The target is a HEAT repeat domain-containing protein from a marine sediment metagenome.

Here is its sequence: MAENKDVEGLIGVLIHNKNKHIVKRAIFALGEIKDKKAVEPLIEVGLKSGLITIRSAAIRALGDIGSNEAVKPLTMLMNDEKEKLNVREEISEVLGKIASEEVVTSLIAALG

And here is our starting nanobody, numbered straight along the chain: QVQLVESGGGLVQAGGSLRLSCAASRSDIDIRFMGWYRQAPGKQRELVADILRSGTTVYADSVKGRFTIARDNAKNTAYLQMNSLKPEDTAVYYCNARNYSGKEIDLWGQGTQVTVSS

A model of the two together, with the target as the first chain:
């Protein structure tokens, strides 16, 4: 296993590598590791990519990480008329995943 | 118009240290990436180090453990501490400041010569 220090290496690949297939694999790996350090690069590079396959990978990775920091950027992209329908549907699913965790957390806090 | 103001660099013996700095001429703009690239004669420009606004860093393998990048977000200024310098580090070092896609902001410094003598 490449260990936790590989997160920074994978972020470097996401930001600097020109091969879309290598970038996509890095995005999937970042989603599996679930380190919050990847959230900013995924939003600012992955979600803003001109390539639909990279945007879709980033959406899934952000959902796997589950950070609330992704909610606003994902919502903005879901409401973007220029975005493909299947990508917007993916965003809806991911937002639902993140929202379910938030509801549970809020309910626990309210009972305390 | 936004410019990068670079400082530091020069001639140093192997094993020595140098500190580069790079300040955007405006502090009121949002710069997501700041970092350095270097170019030796006859070679392609290569990444040295990047730092994101969150503090996340990326280093080239050849400089890990010897170079440290940091930034002051309030001043839009980045710093590169270069320790244990080697002749192989000799190059022109270019500061870069950009947003992630490079579409709104993609600024390059004029370059700073770093020469490491044996």
């Amino acid at each position: 296993m490449a260990e936790n220090k590989d997160v920074e290496g994978l972020i470097g690949v996401l930001i600097h590598n020109k091969n879309k297939h290598i970038v996509k694999r890095a995005i999937f790996a970042l989603g599996e590791i679930k380190d919050k350090k990847a959230v900013e690069p995924l939003i600012e590079v992955g979600l803003k990519s001109g390539l639909i396959t990279i945007r879709s990978a980033a959406i899934r990775a952000l959902g796997d990480i589950g950070s609330n920091e992704a909610v606003k950027p994902l919502t903005m992209l879901m409401n973007d008329e220029k975005e493909k329908l299947n990508v917007r549907e993916e965003i809806s699913e991911v937002l639902g995943k993140i929202a379910s965790e938030e509801v549970v957390t809020s309910l626990i806090a309210a009972l305390g | 118009q936004v410019q990068l103001v670079e400082s530091g660099g020069g001639l140093v013996q192997a094993g020595g240290s140098l500190r580069l700095s790079c300040a955007a001429s405006r502090s009121d703009i949002d710069i997501r990436f700041m970092g350095w690239y270097r170019q030796a004669p006859g070679k392609q420009r290569e990444l040295v180090a990047d730092i994101l606004r969150s503090g996340t860093t990326v280093y080239a393998d050849s400089v890990k453990g010897r170079f440290t990048i940091a930034r002051d977000n309030a001043k839009n200024t980045a710093y590169l501490q270069m320790n244990s310098l080697k002749p192989e580090d000799t190059a022109v070092y270019y500061c870069n400041a950009r947003n992630y896609s490079g579409k709104e902001i993609d600024l390059w410094g004029q370059g700073t010569q770093v020469t490491v003598s044996s």

Every structure we'll discuss, and every gain, loss or tie, is a computational estimate rather than a measurement.

We begin in the binder's CDR1, with F33V. This mutant should bind the target less tightly than our baseline, the starting design. F33 rests against the target's I15 and V45, and with valine there the model cannot place the binder reliably. Valine is greasy too, but probably too short to reach that patch.

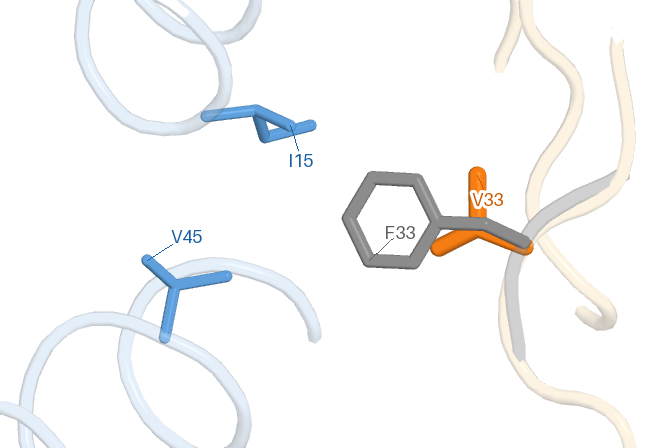
F33V laid onto the earlier design's pose near the target's I15 and V45, with the old side chain gray, the new one orange and target residues blue. Throughout, dashed lines are the polar contacts of just the one model drawn; the text goes by what most predictions agree on, which may be fewer bonds.

Now S54R, in CDR2. As a result of this mutation, predicted affinity increases. The serine hydrogen-bonds to the target's E40 through both backbone and side chain. Arginine keeps the backbone bond, lies against E40 and reaches the target's E69 for a salt bridge. The binder's R53 and T56 also gain backbone bonds to E40, though its R32 now sits near a like charge, the target's K48. A long, positive side chain seems to suit this acidic spot, and the mutant becomes our baseline.

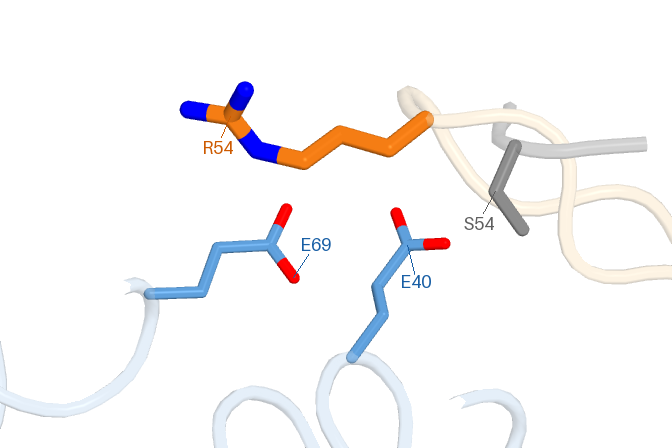
S54R with the target's E40 and E69.

Where R98Y and Y100T are made together in CDR3, the binder's computed affinity slips. Either residue at 98 only grazes the target's I15 and H16. At 100, a ring resting on the target's V45 gives way to a hydrogen bond with the backbone of the target's E44. That may be a poor trade, but we can't separate the two mutations.

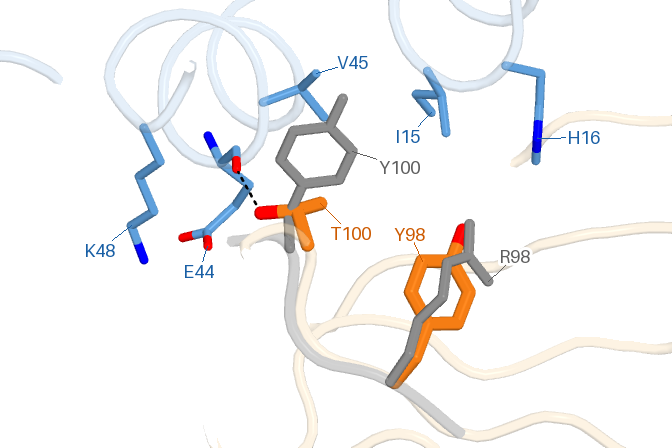
R98Y and Y100T with the target's I15, H16, E44, V45 and K48.

For the mutant pairing L52R in CDR2 with S101N in CDR3, we'd expect binding to be far weaker than the baseline's. No dependable complex emerges. L52 is tucked against the target's E40, P41 and E44, while S101 only brushes its K48. Arginine may fit poorly there despite the nearby acids, though the asparagine could contribute.

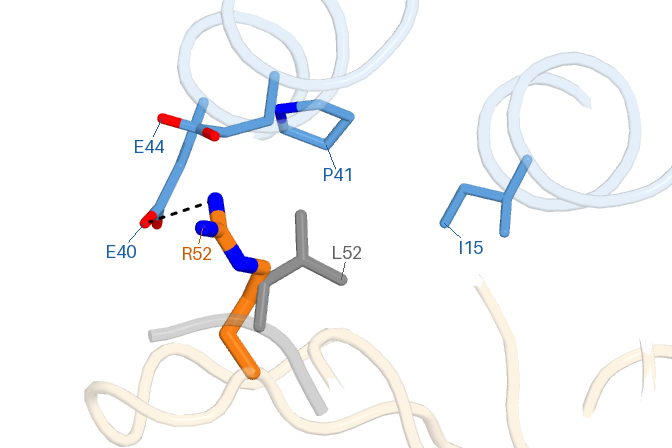
L52R with the target's I15, E40, P41 and E44.

Back in CDR3, the R98K mutant should bind less tightly than the baseline. Lysine keeps the charge and a faint touch on the target's H16, but loses the one on I15. Such light contacts don't really explain the drop.

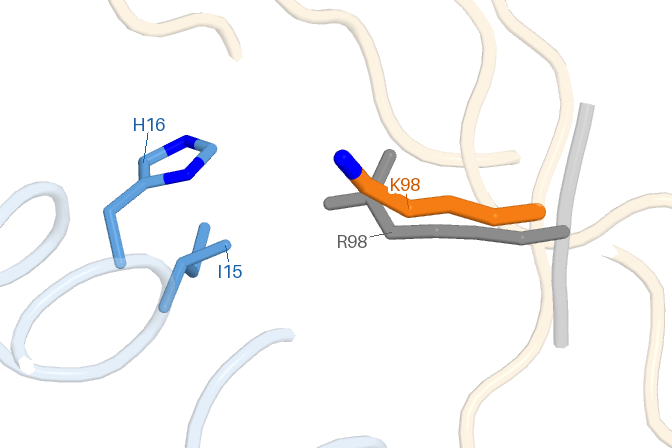
R98K with the target's I15 and H16.

Next come F33Y and S101V. As a result of the pair, predicted affinity decreases sharply, and the binder's placement becomes uncertain. In the baseline, F33 lies against the target's I15, E44 and V45, and S101 is at the fringe. Tyrosine's hydroxyl may be awkward to bury, but we can't rule out the valine.

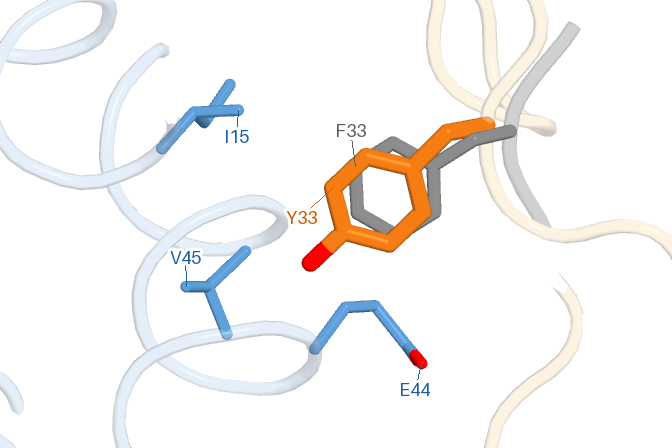
F33Y with the target's I15, E44 and V45.

Where L52H and T56W are combined in CDR2, modelled affinity falls steeply, with no trustworthy pose. The binder's T56 nestles against the target's I11 and P41 and hydrogen-bonds to E40. Tryptophan is much bulkier and lacks that hydroxyl, while histidine makes the contact at 52 more polar. Either could be responsible.

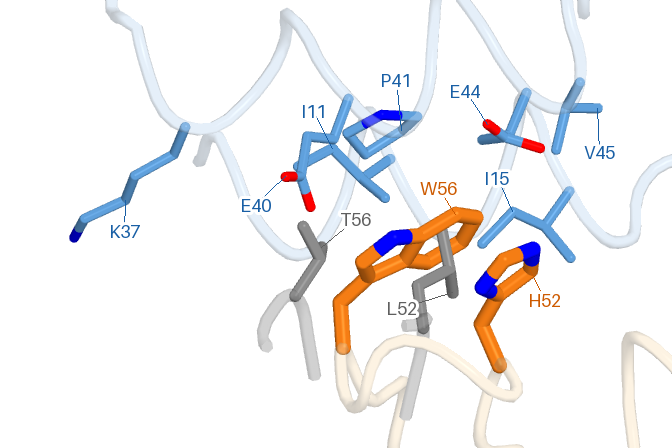
L52H and T56W with the target's I11, I15, K37, E40, P41, E44 and V45.

For V58D, also in CDR2, we'd expect binding to be much weaker than the baseline's. Valine sits against the target's G12, where the missing side chain lets it come close to the helix. Aspartate gives no convincing complex, plausibly because a charge there would shed water without finding a partner.

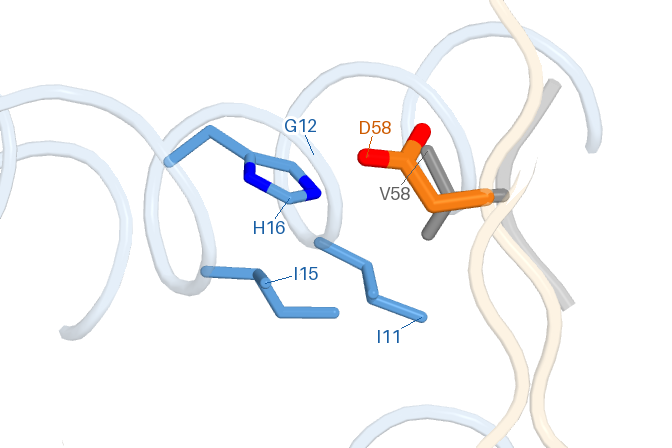
V58D with the target's I11, G12, I15 and H16.

The R54D mutant should bind far less tightly than the baseline, and the model finds no secure position for it. We've replaced the arginine that pairs with the target's E69 by a short acid, facing both E69 and E40. Repulsion is the natural reading.

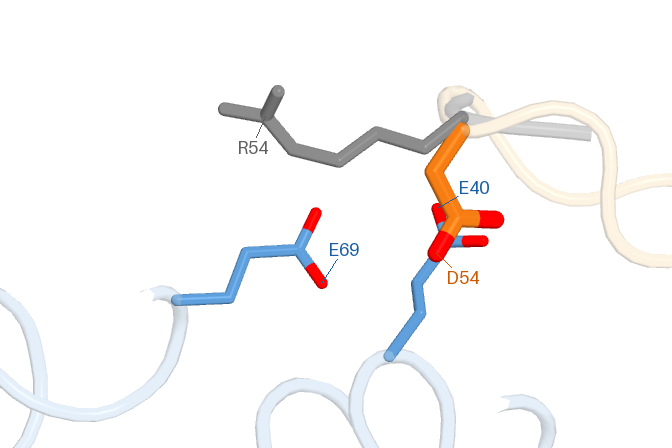
R54D laid onto the earlier design's pose, with the target's E40 and E69.

Now L52I, on its own. As a result, computed affinity decreases a great deal, and the pose is again unreliable. Isoleucine matches leucine in size and greasiness but branches closer to the backbone. So the fit against the target's E40, P41 and E44 appears to depend on shape.

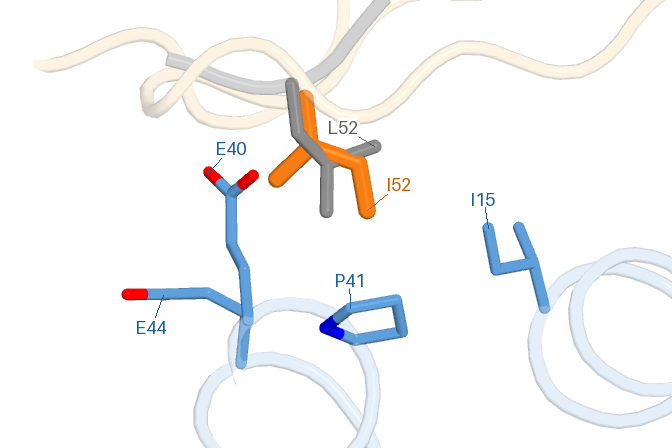
L52I with the target's I15, E40, P41 and E44.

Where L52K joins R54Y, predicted affinity plunges, leaving no complex we can interpret. Lysine puts a charge where leucine lay against the target's P41, and tyrosine cannot form the salt bridge to its E69. Both are plausible costs, and we can't divide the blame.

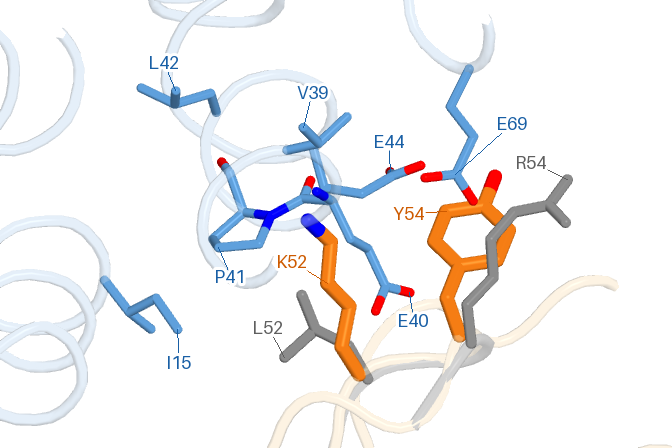
L52K and R54Y laid onto the earlier design's pose, with the target's I15, V39, E40, P41, L42, E44 and E69.

For S101Y, we'd expect binding to be weaker than the baseline's. Tyrosine settles against the target's K48, which serine hardly reached, and the binder's R32 is no longer close to that lysine. Both changes sound helpful, so the contacts leave this result unexplained. We keep the S54R baseline.

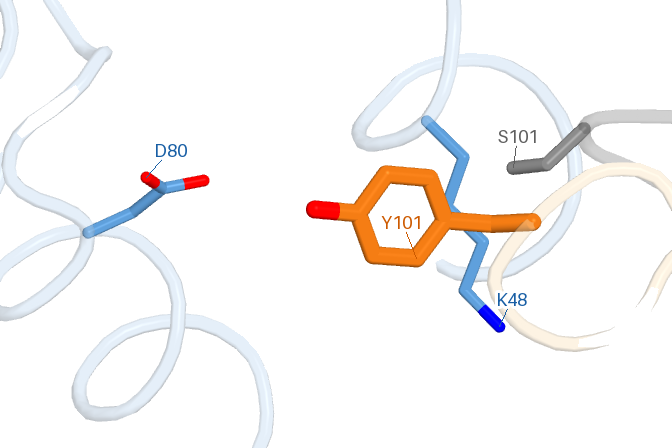
S101Y with the target's K48 and D80, the old binder laid onto the new pose.

The mutant carrying L52F, Y100F and E104G should bind more tightly than the baseline. F52 keeps leucine's contacts with the target's E40, P41 and E44 and adds I15 and V45. F100 covers the target's E44 as well as V45, while CDR3 position 104 has no stable contact before or after. The binder's framework Y37 now meets the target's H16, though F33 gives up E44 and V45, and V58 leaves G12. A flat, nonpolar ring at 52 may fill space that leucine cannot, but the credit belongs to the trio, and we carry all three forward.

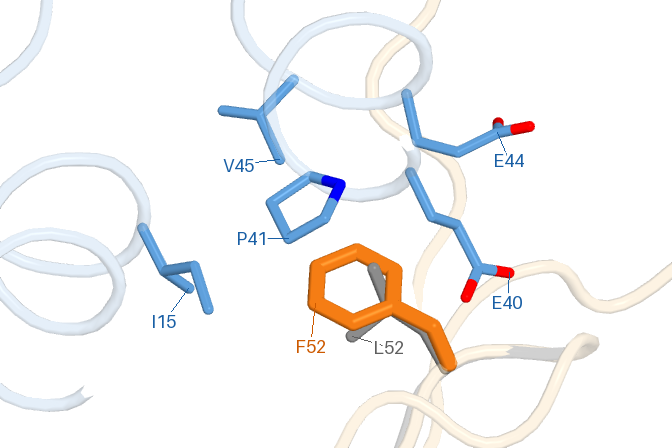
L52F with the target's I15, E40, P41, E44 and V45.

Next we have G55D and Y59F in CDR2, with F100V. As a result of these, modelled affinity decreases severely, and the binder finds no clear resting place. G55 and Y59 only skim the target's E40 and E8, respectively, whereas F100 presses on its E44 and V45. An acid near E40 or the loss of the ring at 100 could each hurt, though neither is tested alone.

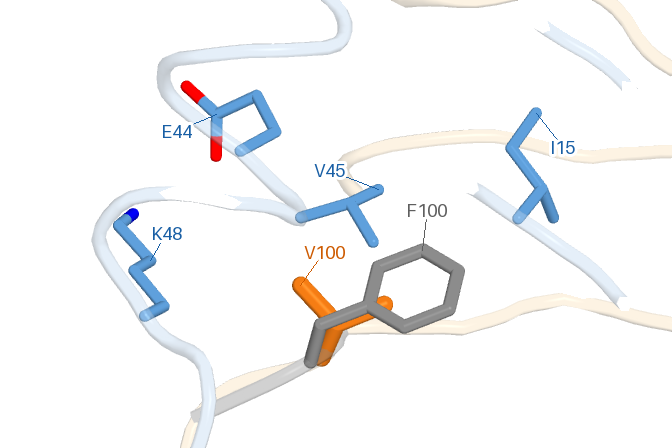
F100V with the target's I15, E44, V45 and K48.

Where G102D is made in CDR3, the binder's predicted affinity climbs. Glycine has no lasting contact, and aspartate just reaches the target's K48 and G50. Meanwhile the binder's R54 lies less snugly against the target's E69. Attraction to K48 might help, but we see no salt bridge there, so that remains a guess. This is our new baseline.

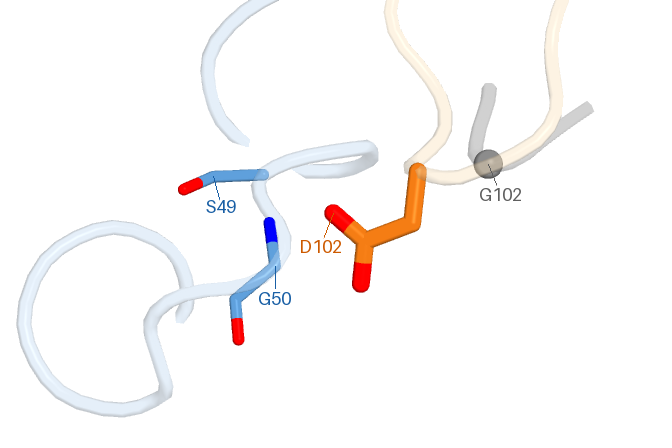
G102D with the target's S49 and G50.

For R53K in CDR2 with I105L in CDR3, we'd expect binding to be stronger than the baseline's. Lysine keeps the same backbone hydrogen bond to the target's E40, and neither residue at 105 makes steady contact. The contacts don't account for the gain, and we keep both mutations.

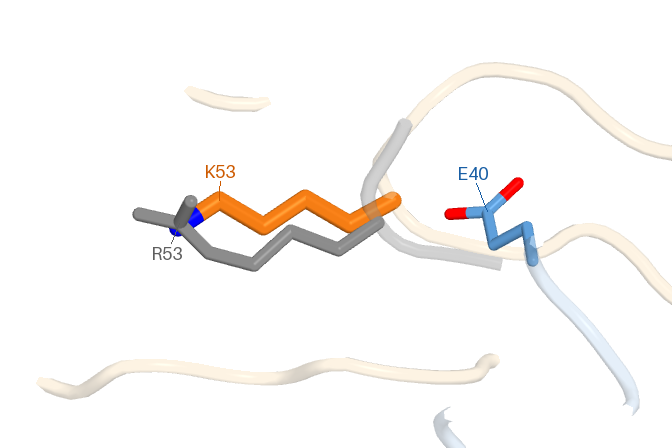
R53K with the target's E40.

That gives us the best design of the run, carrying L52F, R53K, S54R, Y100F, G102D, E104G and I105L. Its interface is modelled with confidence, and it is predicted to bind far better than the start.

Here is its sequence: QVQLVESGGGLVQAGGSLRLSCAASRSDIDIRFMGWYRQAPGKQRELVADIFKRGTTVYADSVKGRFTIARDNAKNTAYLQMNSLKPEDTAVYYCNARNFSDKGLDLWGQGTQVTVSS

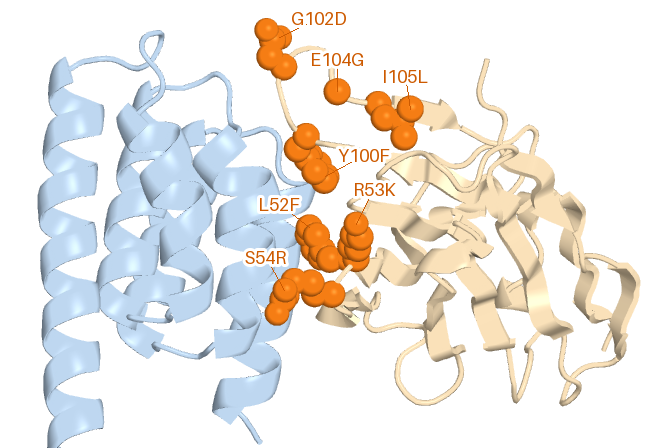
The whole final complex, with the target pale blue, the binder pale orange and side chains that differ from the start as orange spheres.

So what does this target want? The predictions favor nonpolar rings over its I15, P41, E44 and V45, supplied here by the binder's F33, F52 and F100. Beside that patch, they favor hydrogen bonds to the target's E40 from the binder's 53, 54 and 56, with a small hydroxyl-bearing residue at 56 and an arginine at 54 that reaches E69.

Around this core, the binder's Y37, L47 and D50 meet the target's H16, and its R32 pairs with E44. Its small, nonpolar V58 rests on the target's E8 and I11, with Y59 and K64 also engaging E8. In CDR3, the predictions prefer arginine at 98 and aspartate at 102, for less obvious reasons.

They argue against acids at the binder's 54 and 58, valine at 33, isoleucine at 52 and tyrosine at 101. Polar residues at 52, tyrosine at 33 and small residues at 100 also look unfavorable, though we see those only alongside other mutations.